Nanobody variants against UPF0235 protein DRG63_11720

The target is the bacterial UPF0235 protein DRG63_11720: MGEGKHREAKIRVKVIPGASKNQIVGLEDGLVRIKIAAPPVKGKANKTLRDYLAKRLRVKKGDIEITSGEHSRVKTVSITGMDEEEVIQVMLRAISAQNKSIS

The binder starts as this nanobody, numbered sequentially along its chain: QVQLQESGGGLVQAGGSLRLSCAASGRTFNSPVDGWFRQAPGKEREFVAAISYRGGSTNYADSVKGRFTISRDNAKNTVYLQMNSLKPEDTAVYYCAAVGRGPNPGLEIYWGQGTQVTVSS

The predicted pose of the binder on its target:
Amino acid sequence: MGEGKHREAKIRVKVIPGASKNQIVGLEDGLVRIKIAAPPVKGKANKTLRDYLAKRLRVKKGDIEITSGEHSRVKTVSITGMDEEEVIQVMLRAISAQNKSIS
Amino acid sequence: QVQLQESGGGLVQAGGSLRLSCAASGRTFNSPVDGWFRQAPGKEREFVAAISYRGGSTNYADSVKGRFTISRDNAKNTVYLQMNSLKPEDTAVYYCAAVGRGPNPGLEIYWGQGTQVTVSS
Repeated sequence: MGEGKHREAKIRVKVIPGASKNQIVGLEDGLVRIKIAAPPVKGKANKTLRDYLAKRLRVKKGDIEITSGEHSRVKTVSITGMDEEEVIQVMLRAISAQNKSIS
Repeated sequence: QVQLQESGGGLVQAGGSLRLSCAASGRTFNSPVDGWFRQAPGKEREFVAAISYRGGSTNYADSVKGRFTISRDNAKNTVYLQMNSLKPEDTAVYYCAAVGRGPNPGLEIYWGQGTQVTVSS
């Protein structure tokens, strides 16, 4: 009964706090680099990161868990309900969506 | 080291078609997602299309949906972008991208050198 219906993806992110807007900016050095529009103050950047990822991935906030690095700019994030390839495609499209302010 | 080489770019009239190819070479490369990006003069690089290896699922930028088709030939380790009904705003350098795992945990994007597509009116 554990076959294929319970998908989970893990990504490593580098959070860049204090930005003017939330933005996935690249995929480098094994990390998804994400600008977060929140100060580097206890808990605020993490909440904003989870909210942003839930929106981009179209999952519930409860489906996003920071599994390591809660107090670090480099974090491991688990996403329930998606496999890795799905997450990667959304990340790539999200870069385009944020760079497409005209359309 | 993975190397990506685009081909198939050129000059075409509006309404025309082009097929871009991206050949990957390098040892033991297995990219779970491949894609195409483009960069027009004075603009940032933007997403065009992506395809997953196992699921075969595709994703397109809204500006190219219905006109562009991404596909993959796993035997040739090659990704294609069929571009139909081309418009002058499609003029850009097109880059292929392969997302895979490097020697460390995590994901890496590998970029090609780019191929110019110019669409004249």

Every structure and every effect on binding described here is computed, not measured.

1. The first variant changes binder proline 32 to serine, in CDR1. By the model it is more likely to bind than the starting design, and the mutation is kept. Proline rests against target Glu85, whereas serine hydrogen-bonds to target Glu84, which binder Leu107 now also contacts. A small polar residue may suit this acidic patch better.

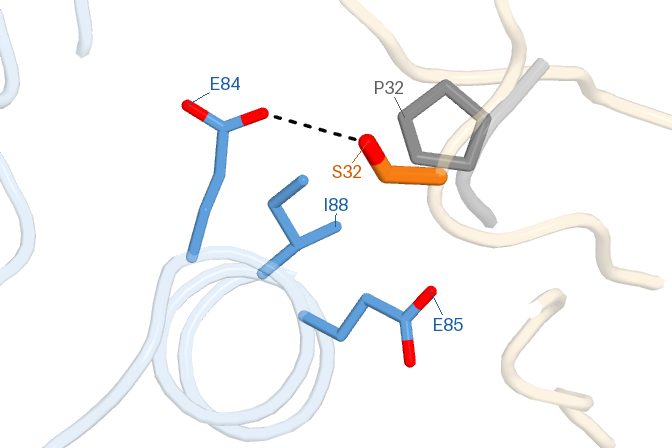
Proline 32 to serine, with the old side chain in gray, the new one in orange and target Glu84, Glu85 and Ile88 in blue. Each close-up shows one of several predicted models, with close polar atoms joined by dashes; the description keeps to bonds found in a majority of the models.

2. Glycine 55 to threonine in CDR2 is combined with proline 105 to alanine and leucine 107 to histidine in CDR3. Predicted binding becomes more likely, and all three carry forward. Ala105, which has the amide hydrogen that proline lacks, forms a backbone-to-backbone hydrogen bond with target Arg12 and contacts Lys10. His107 keeps leucine's backbone bond to target Gly30, exchanges Leu27 for Ile11 and adds a hydrogen bond to Glu84. Thr55 only grazes the target, so the CDR3 pair is the likelier source of the gain, though no mutation is isolated.

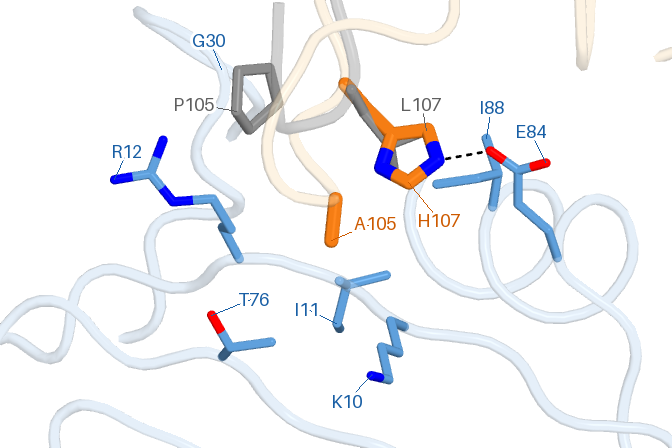
Leucine 107 to histidine and proline 105 to alanine, with target Lys10, Ile11, Arg12, Gly30 and Glu84.

3. This variant carries serine 31 to isoleucine in CDR1, with serine 52 to asparagine and tyrosine 53 to valine in CDR2. The model finds it about as likely to bind as the best design so far, and it is not kept. Positions 31 and 53 have little contact to lose. Asn52 stays against target Glu85 but drops serine's hydrogen bond to Gln89. A new salt bridge from binder Arg54 to Glu85 may offset this and other lost bonds.

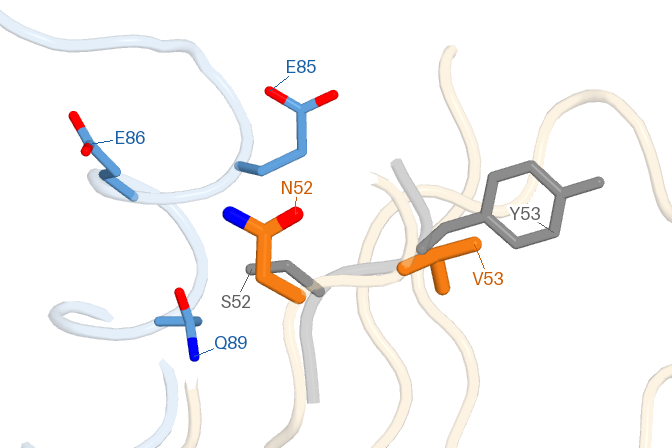
Serine 52 to asparagine and tyrosine 53 to valine, with target Glu85, Glu86 and Gln89.

4. Isoleucine 51 to asparagine in CDR2 accompanies valine 99 to methionine, arginine 101 to lysine and histidine 107 to glutamine in CDR3. The variant is far less likely to bind, by the model, and is dropped. It cannot be placed reliably on the target, so its contacts are unknown. The mutations may disturb Val99's fit against target Leu27, Ile88 and Leu92, or the bonds from Arg101 and His107 to target Glu84.

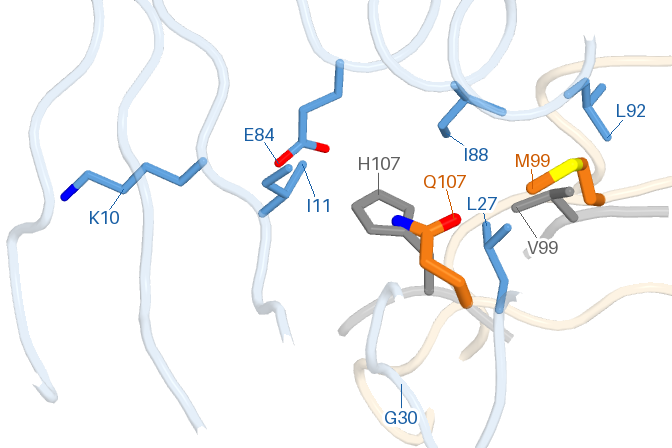
Histidine 107 to glutamine and valine 99 to methionine, with target Ile11, Leu27, Glu84, Ile88 and Leu92.

5. Serine 52 to glycine, alone in CDR2, leaves the predicted likelihood of binding about the same and is not adopted. Glycine gives up serine's contact with target Glu85 and hydrogen bond to Gln89, but binder Tyr53 and Thr55 gain backbone hydrogen bonds to Glu85. The loop's main chain appears to compensate for the missing side chain.

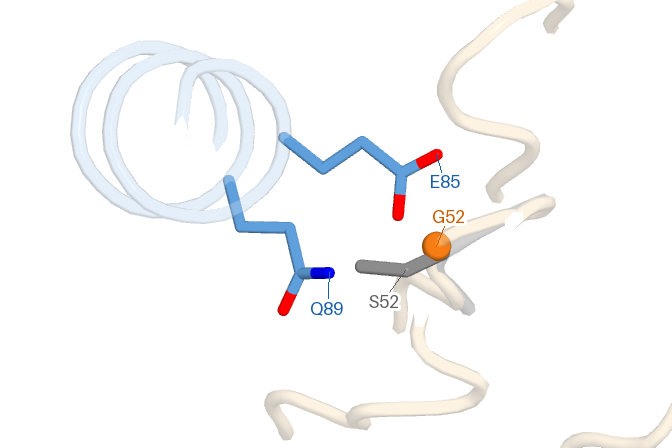
Serine 52 to glycine, with target Glu85 and Gln89.

6. With isoleucine 109 to leucine in CDR3, the model sees essentially no change in the chance of binding, and isoleucine stays. Leucine preserves the contact with target Leu27 and also reaches Leu92. This nonpolar surface seems to accept either isomer, without rewarding the added contact.

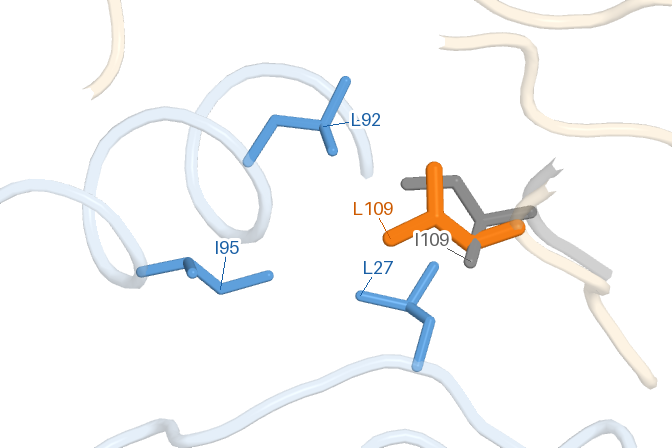
Isoleucine 109 to leucine, with target Leu27, Leu92 and Ile95.

7. Each CDR receives a mutation: serine 31 to aspartate, threonine 58 to arginine and histidine 107 to proline. Binding is predicted to be much less likely, and none is retained. Pro107 keeps the links to target Gly30 and Ile88 but loses Ile11 and Glu84, while binder Ala105 loses its hold on target Lys10 and Arg12. Since positions 31 and 58 hardly meet the target, distortion of CDR3 by the rigid proline is a plausible cause.

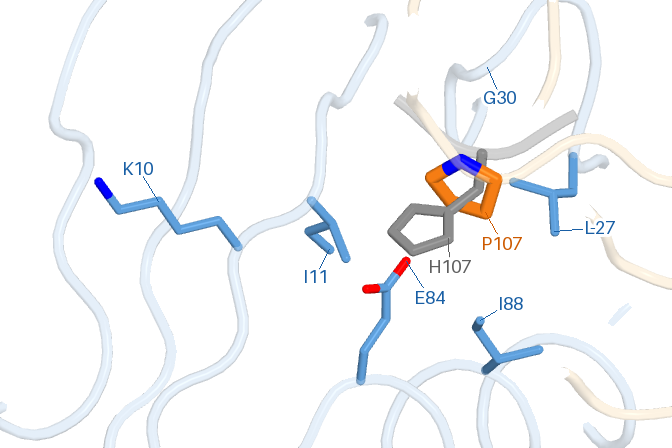
Histidine 107 to proline, with target Lys10, Ile11, Gly30, Glu84 and Ile88.

8. The next variant has valine 33 to histidine in CDR1, alanine 50 to threonine and tyrosine 53 to lysine in CDR2, and alanine 105 to threonine in CDR3. The model rates it far less likely to bind, and it is set aside. His33 keeps valine's contacts along the target helix and adds hydrogen bonds to Glu85, and Thr50 still meets Gln89. However, Thr105 leaves target Lys10 and Arg12, and binder Glu108 comes near the similarly charged target Asp29. These CDR3 changes may outweigh the new bonds.

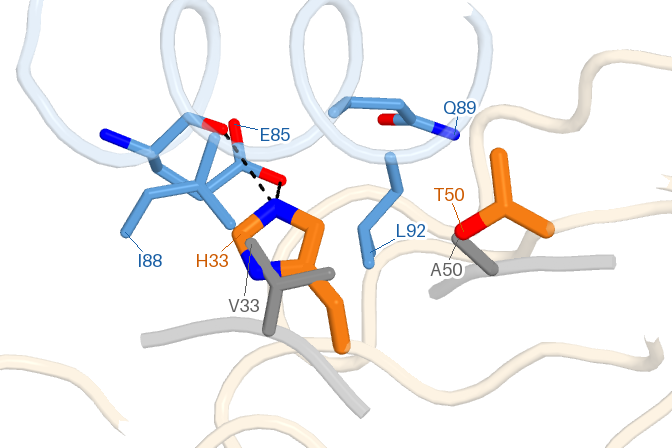
Valine 33 to histidine and alanine 50 to threonine, with target Glu85, Ile88, Gln89 and Leu92.

9. Arginine 54 to glutamate and serine 57 to asparagine in CDR2, with alanine 105 to isoleucine in CDR3, make modelled binding less likely and are not kept. Glu54 forfeits the salt bridge to target Asp83 and brings negative charge to an acidic surface, while Asn57 preserves the backbone bond to Gln89. Ile105 lies against target Arg12 and Thr76 without alanine's backbone bond. Either loss could account for the decline.

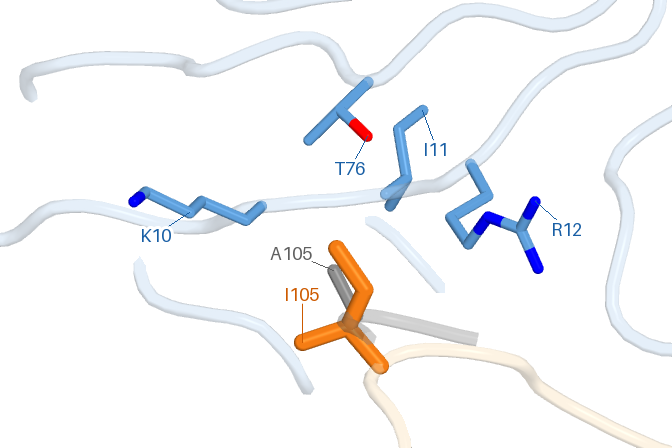
Alanine 105 to isoleucine, with target Lys10, Ile11, Arg12 and Thr76.

10. Serine 52 to leucine and threonine 58 to valine in CDR2 join alanine 105 to lysine in CDR3. This combination is far less likely to bind, by the model, and is discarded. Leu52 touches target Glu85, Glu86 and Gln89, but its side chain cannot hydrogen-bond to them, and Lys105 makes no lasting contact. Binder Val33 and Phe47 also lose target Leu92, suggesting a poorer fit along the helix.

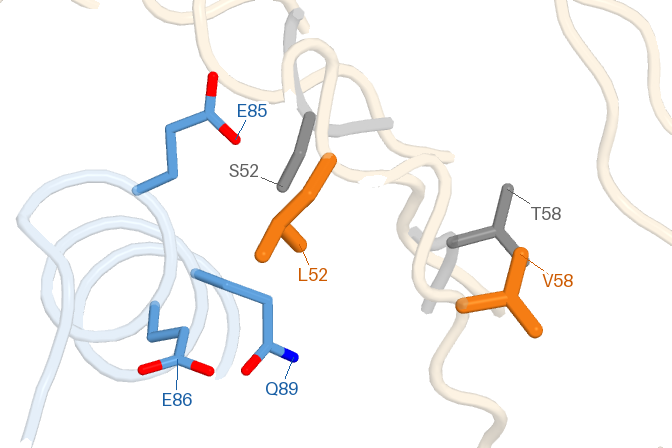
Serine 52 to leucine and threonine 58 to valine, with target Glu85, Glu86 and Gln89.

11. Alanine 105 to lysine is now tested alone. The model makes binding less likely, and alanine stays. Lysine loses the contact with target Lys10 and the backbone bond to Arg12, perhaps because a long positive side chain is unwelcome between these basic residues. The decline is smaller than in variant 10, which implies that the CDR2 mutations there add a cost.

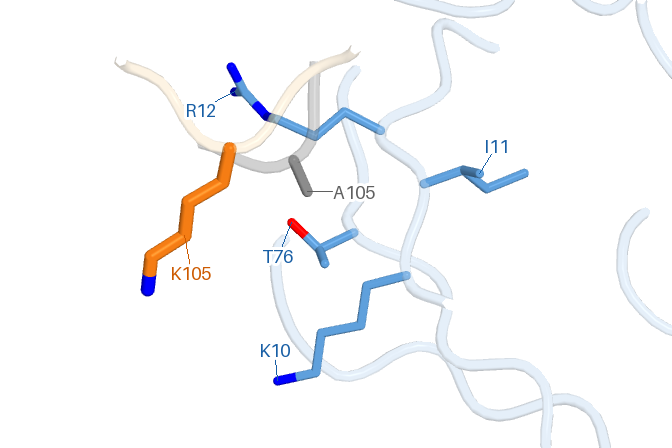
Alanine 105 to lysine, with target Lys10, Ile11, Arg12 and Thr76.

12. The mutations span all three CDRs: serine 32 to threonine, alanine 50 to tryptophan, tyrosine 53 to serine and arginine 101 to lysine. The predicted chance of binding falls sharply, and none carries forward. Trp50 hydrogen-bonds to target Gln89 and reaches Arg93, but binder Phe47 loses target Leu92. Lys101, although still positive, does not keep arginine's salt bridges to target Glu84 and Glu85. Crowding at 50 and the lost bridges may both contribute.

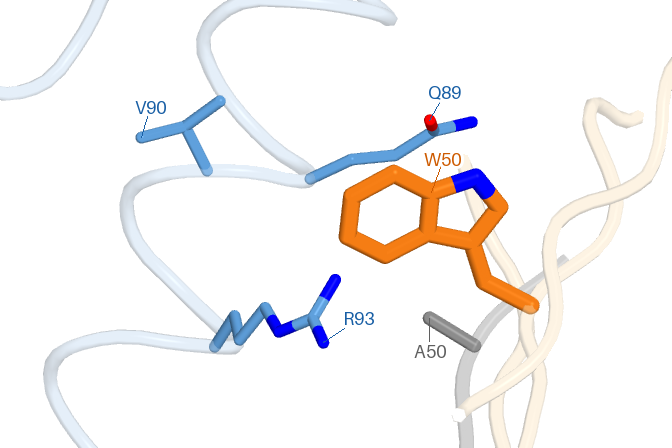
Alanine 50 to tryptophan, with target Gln89, Val90 and Arg93.

13. Serine 52 to asparagine in CDR2 returns, with arginine 101 to glycine and asparagine 104 to glutamine in CDR3. By the model this variant is much less likely to bind, and it is dropped. Glycine removes the salt bridges to target Glu84 and Glu85, and binder Asn59 and Asp62 lose their bonds to target Arg93. Asn52 is tolerated in variant 3 and position 104 scarcely contacts the target, which points to the loss of Arg101 without proving it responsible.

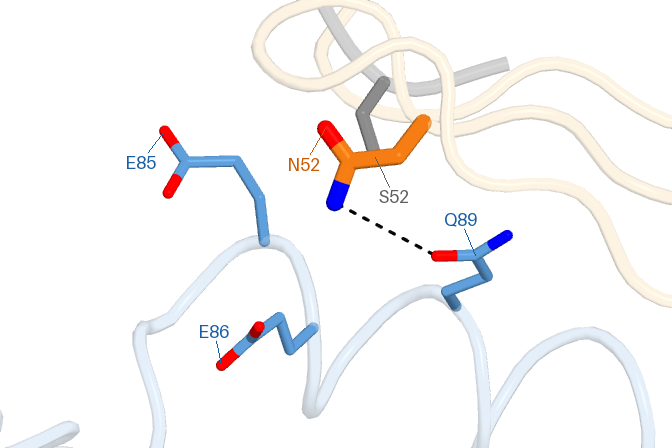
Serine 52 to asparagine, with target Glu85, Glu86 and Gln89.

14. This variant combines phenylalanine 29 to aspartate in CDR1, serine 52 to glycine and tyrosine 53 to tryptophan in CDR2, and glycine 106 to arginine in CDR3. It is more likely to bind, by the model, and replaces variant 2 as the best design so far. Where glycine only brushes the target, Arg106 lies against Arg12 and Gly30 and hydrogen-bonds to the Asp29 backbone, despite sharing Arg12's charge. Binder Trp53 and Thr55 gain backbone bonds to target Glu85, much as with Gly52 alone, and the Thr55 and Ser57 side chains bond to Glu85 and Gln89, respectively. Binder Asp29 makes no stable contact. Gly52 alone is neutral, so the gain probably needs one or more of the other mutations.

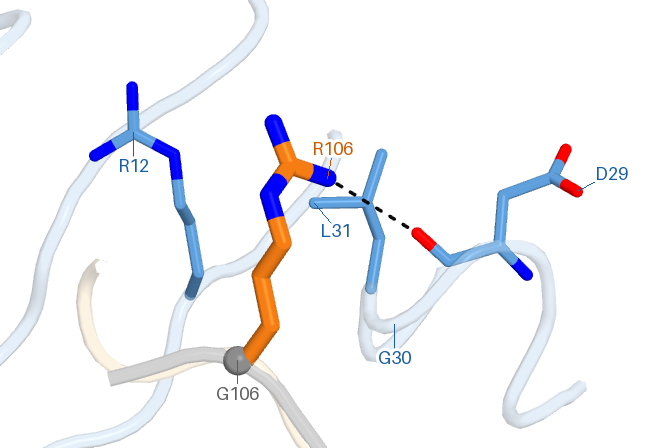
Glycine 106 to arginine, with target Arg12, Asp29, Gly30 and Leu31.

15. Serine 32 to glutamate in CDR1 and threonine 58 to serine in CDR2 come with alanine 105 to glutamine and arginine 106 to serine in CDR3. The model judges binding less likely, and they are not kept. Glu32 puts a negative charge near target Glu84, and Ser106 retains only Gly30 of arginine's target partners, so either may be at fault. Gln105 keeps the backbone bond to target Arg12, showing that a larger residue need not break it.

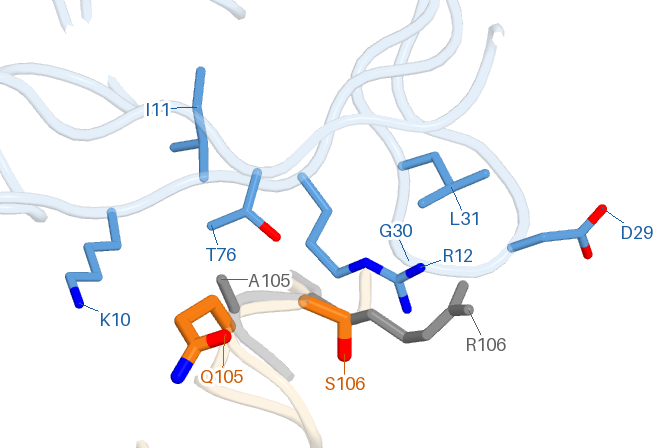
Alanine 105 to glutamine and arginine 106 to serine, with target Lys10, Arg12, Asp29 and Gly30.

16. CDR2 takes glycine 52 to serine and arginine 54 to isoleucine, while CDR3 takes arginine 106 to lysine and glutamate 108 to methionine. Predicted binding is far less likely, and the variant is discarded. Ser52 regains its earlier contacts and position 108 stays peripheral. Ile54 loses the salt bridge to target Asp83, however, and Lys106 loses target Arg12 and Asp29 and only skims Gly30. Removal of the two arginines is the likeliest explanation.

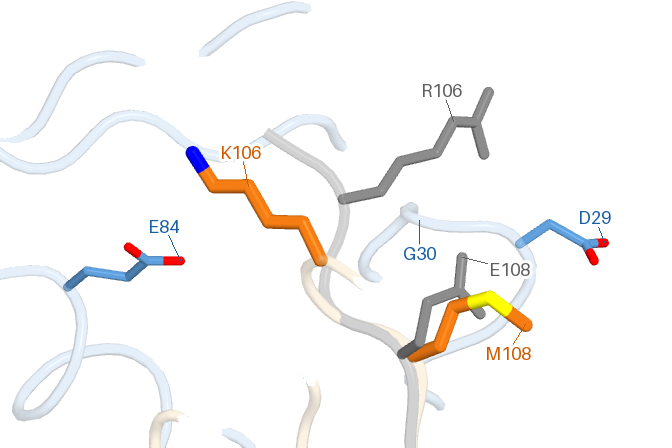
Arginine 106 to lysine and glutamate 108 to methionine, with the old binder laid onto the new pose beside target Asp29, Gly30 and Glu84.

17. Valine 33 to threonine in CDR1 and glycine 52 to asparagine in CDR2 are paired with alanine 105 to glutamine and arginine 106 to glutamate in CDR3. The model finds binding far less likely, and none is adopted. No dependable structure of the complex emerges, so contacts cannot explain the result. Possible causes include a polar threonine against target Ile88 and a glutamate near target Asp29.

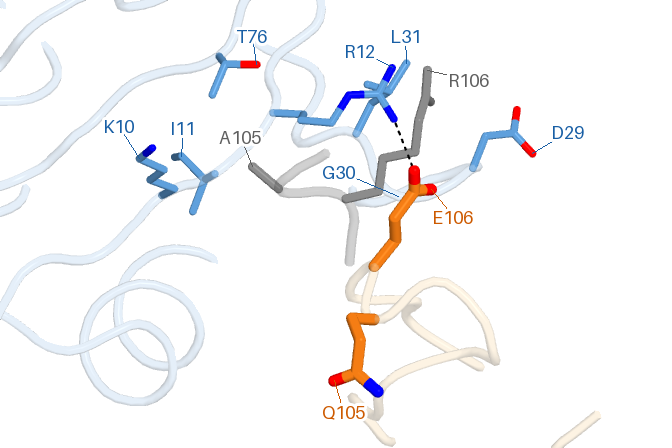
Arginine 106 to glutamate and alanine 105 to glutamine, with target Lys10, Arg12, Asp29 and Gly30.

18. Alanine 50 to tyrosine, alone in CDR2, gives a variant that is less likely to bind, by the model, and alanine stays. Alanine only grazes target Gln89, whereas tyrosine presses against both Gln89 and Leu92. Binder framework residues Phe37 and Phe47 lose Leu92, and Ser57 loses its backbone bond to Gln89. The ring appears to displace more useful contacts than it supplies.

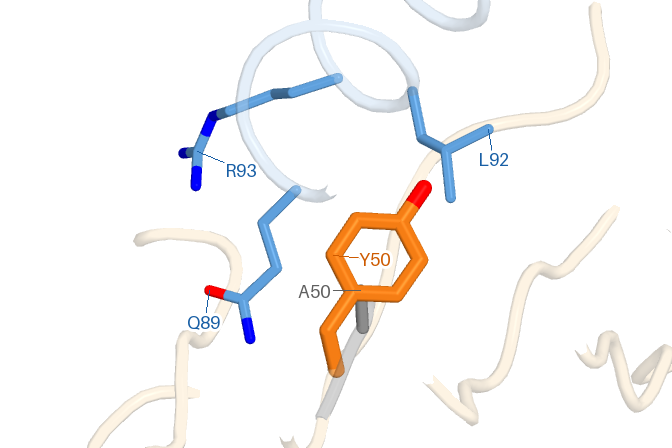
Alanine 50 to tyrosine, with target Gln89, Leu92 and Arg93.

The best design overall is variant 14, which the model rates far more likely to bind than the start. It carries Ser32 from variant 1, Thr55, Ala105 and His107 from variant 2, and its own Asp29, Gly52, Trp53 and Arg106, and its interface is predicted with confidence.

Final sequence: QVQLQESGGGLVQAGGSLRLSCAASGRTDNSSVDGWFRQAPGKEREFVAAIGWRTGSTNYADSVKGRFTISRDNAKNTVYLQMNSLKPEDTAVYYCAAVGRGPNARHEIYWGQGTQVTVSS

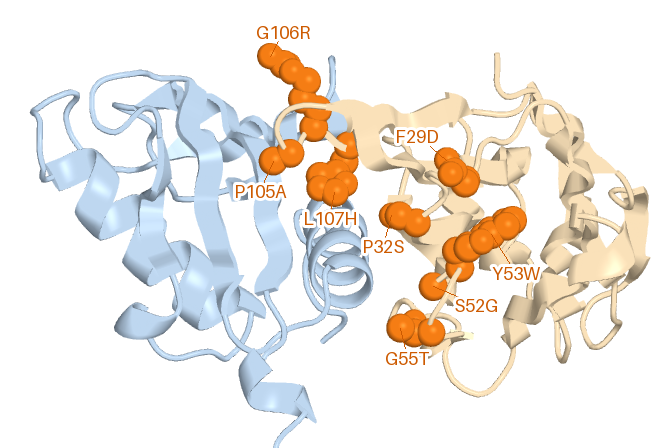
The final complex, with the target in pale blue, the binder in pale orange and the side chains that differ from the start as orange spheres.

The predictions favor a binder that covers target Leu27, Ile88 and Leu92 with nonpolar side chains, here Val33, Phe37, Phe47, Val99 and either isoleucine or leucine at 109. Position 50 is best left small, since both aromatic replacements cost framework contact with Leu92. The target's acidic Asp83, Glu84 and Glu85 appear to suit arginines at binder positions 54 and 101 and hydrogen bonds from CDR2, although Arg101 is not among the final design's steady contacts. Serine is preferred to proline at 32, and serine or glycine serves at 52. Farther along the helix, binder Ser57, Asn59, Tyr60 and Asp62 supply polar partners for target Gln89 and Arg93.

In CDR3, the predictions favor backbone hydrogen bonds from Ala105 to target Arg12 and from His107 to target Gly30, with Arg106 reaching the backbone of target Asp29. They disfavor lysine at 105 and tyrosine at 50, each tested alone. On the weaker evidence of combined mutations, they also argue against proline at 107, glutamate at 32 or 54, and replacing the arginines at 54, 101 or 106, even with lysine at the latter two.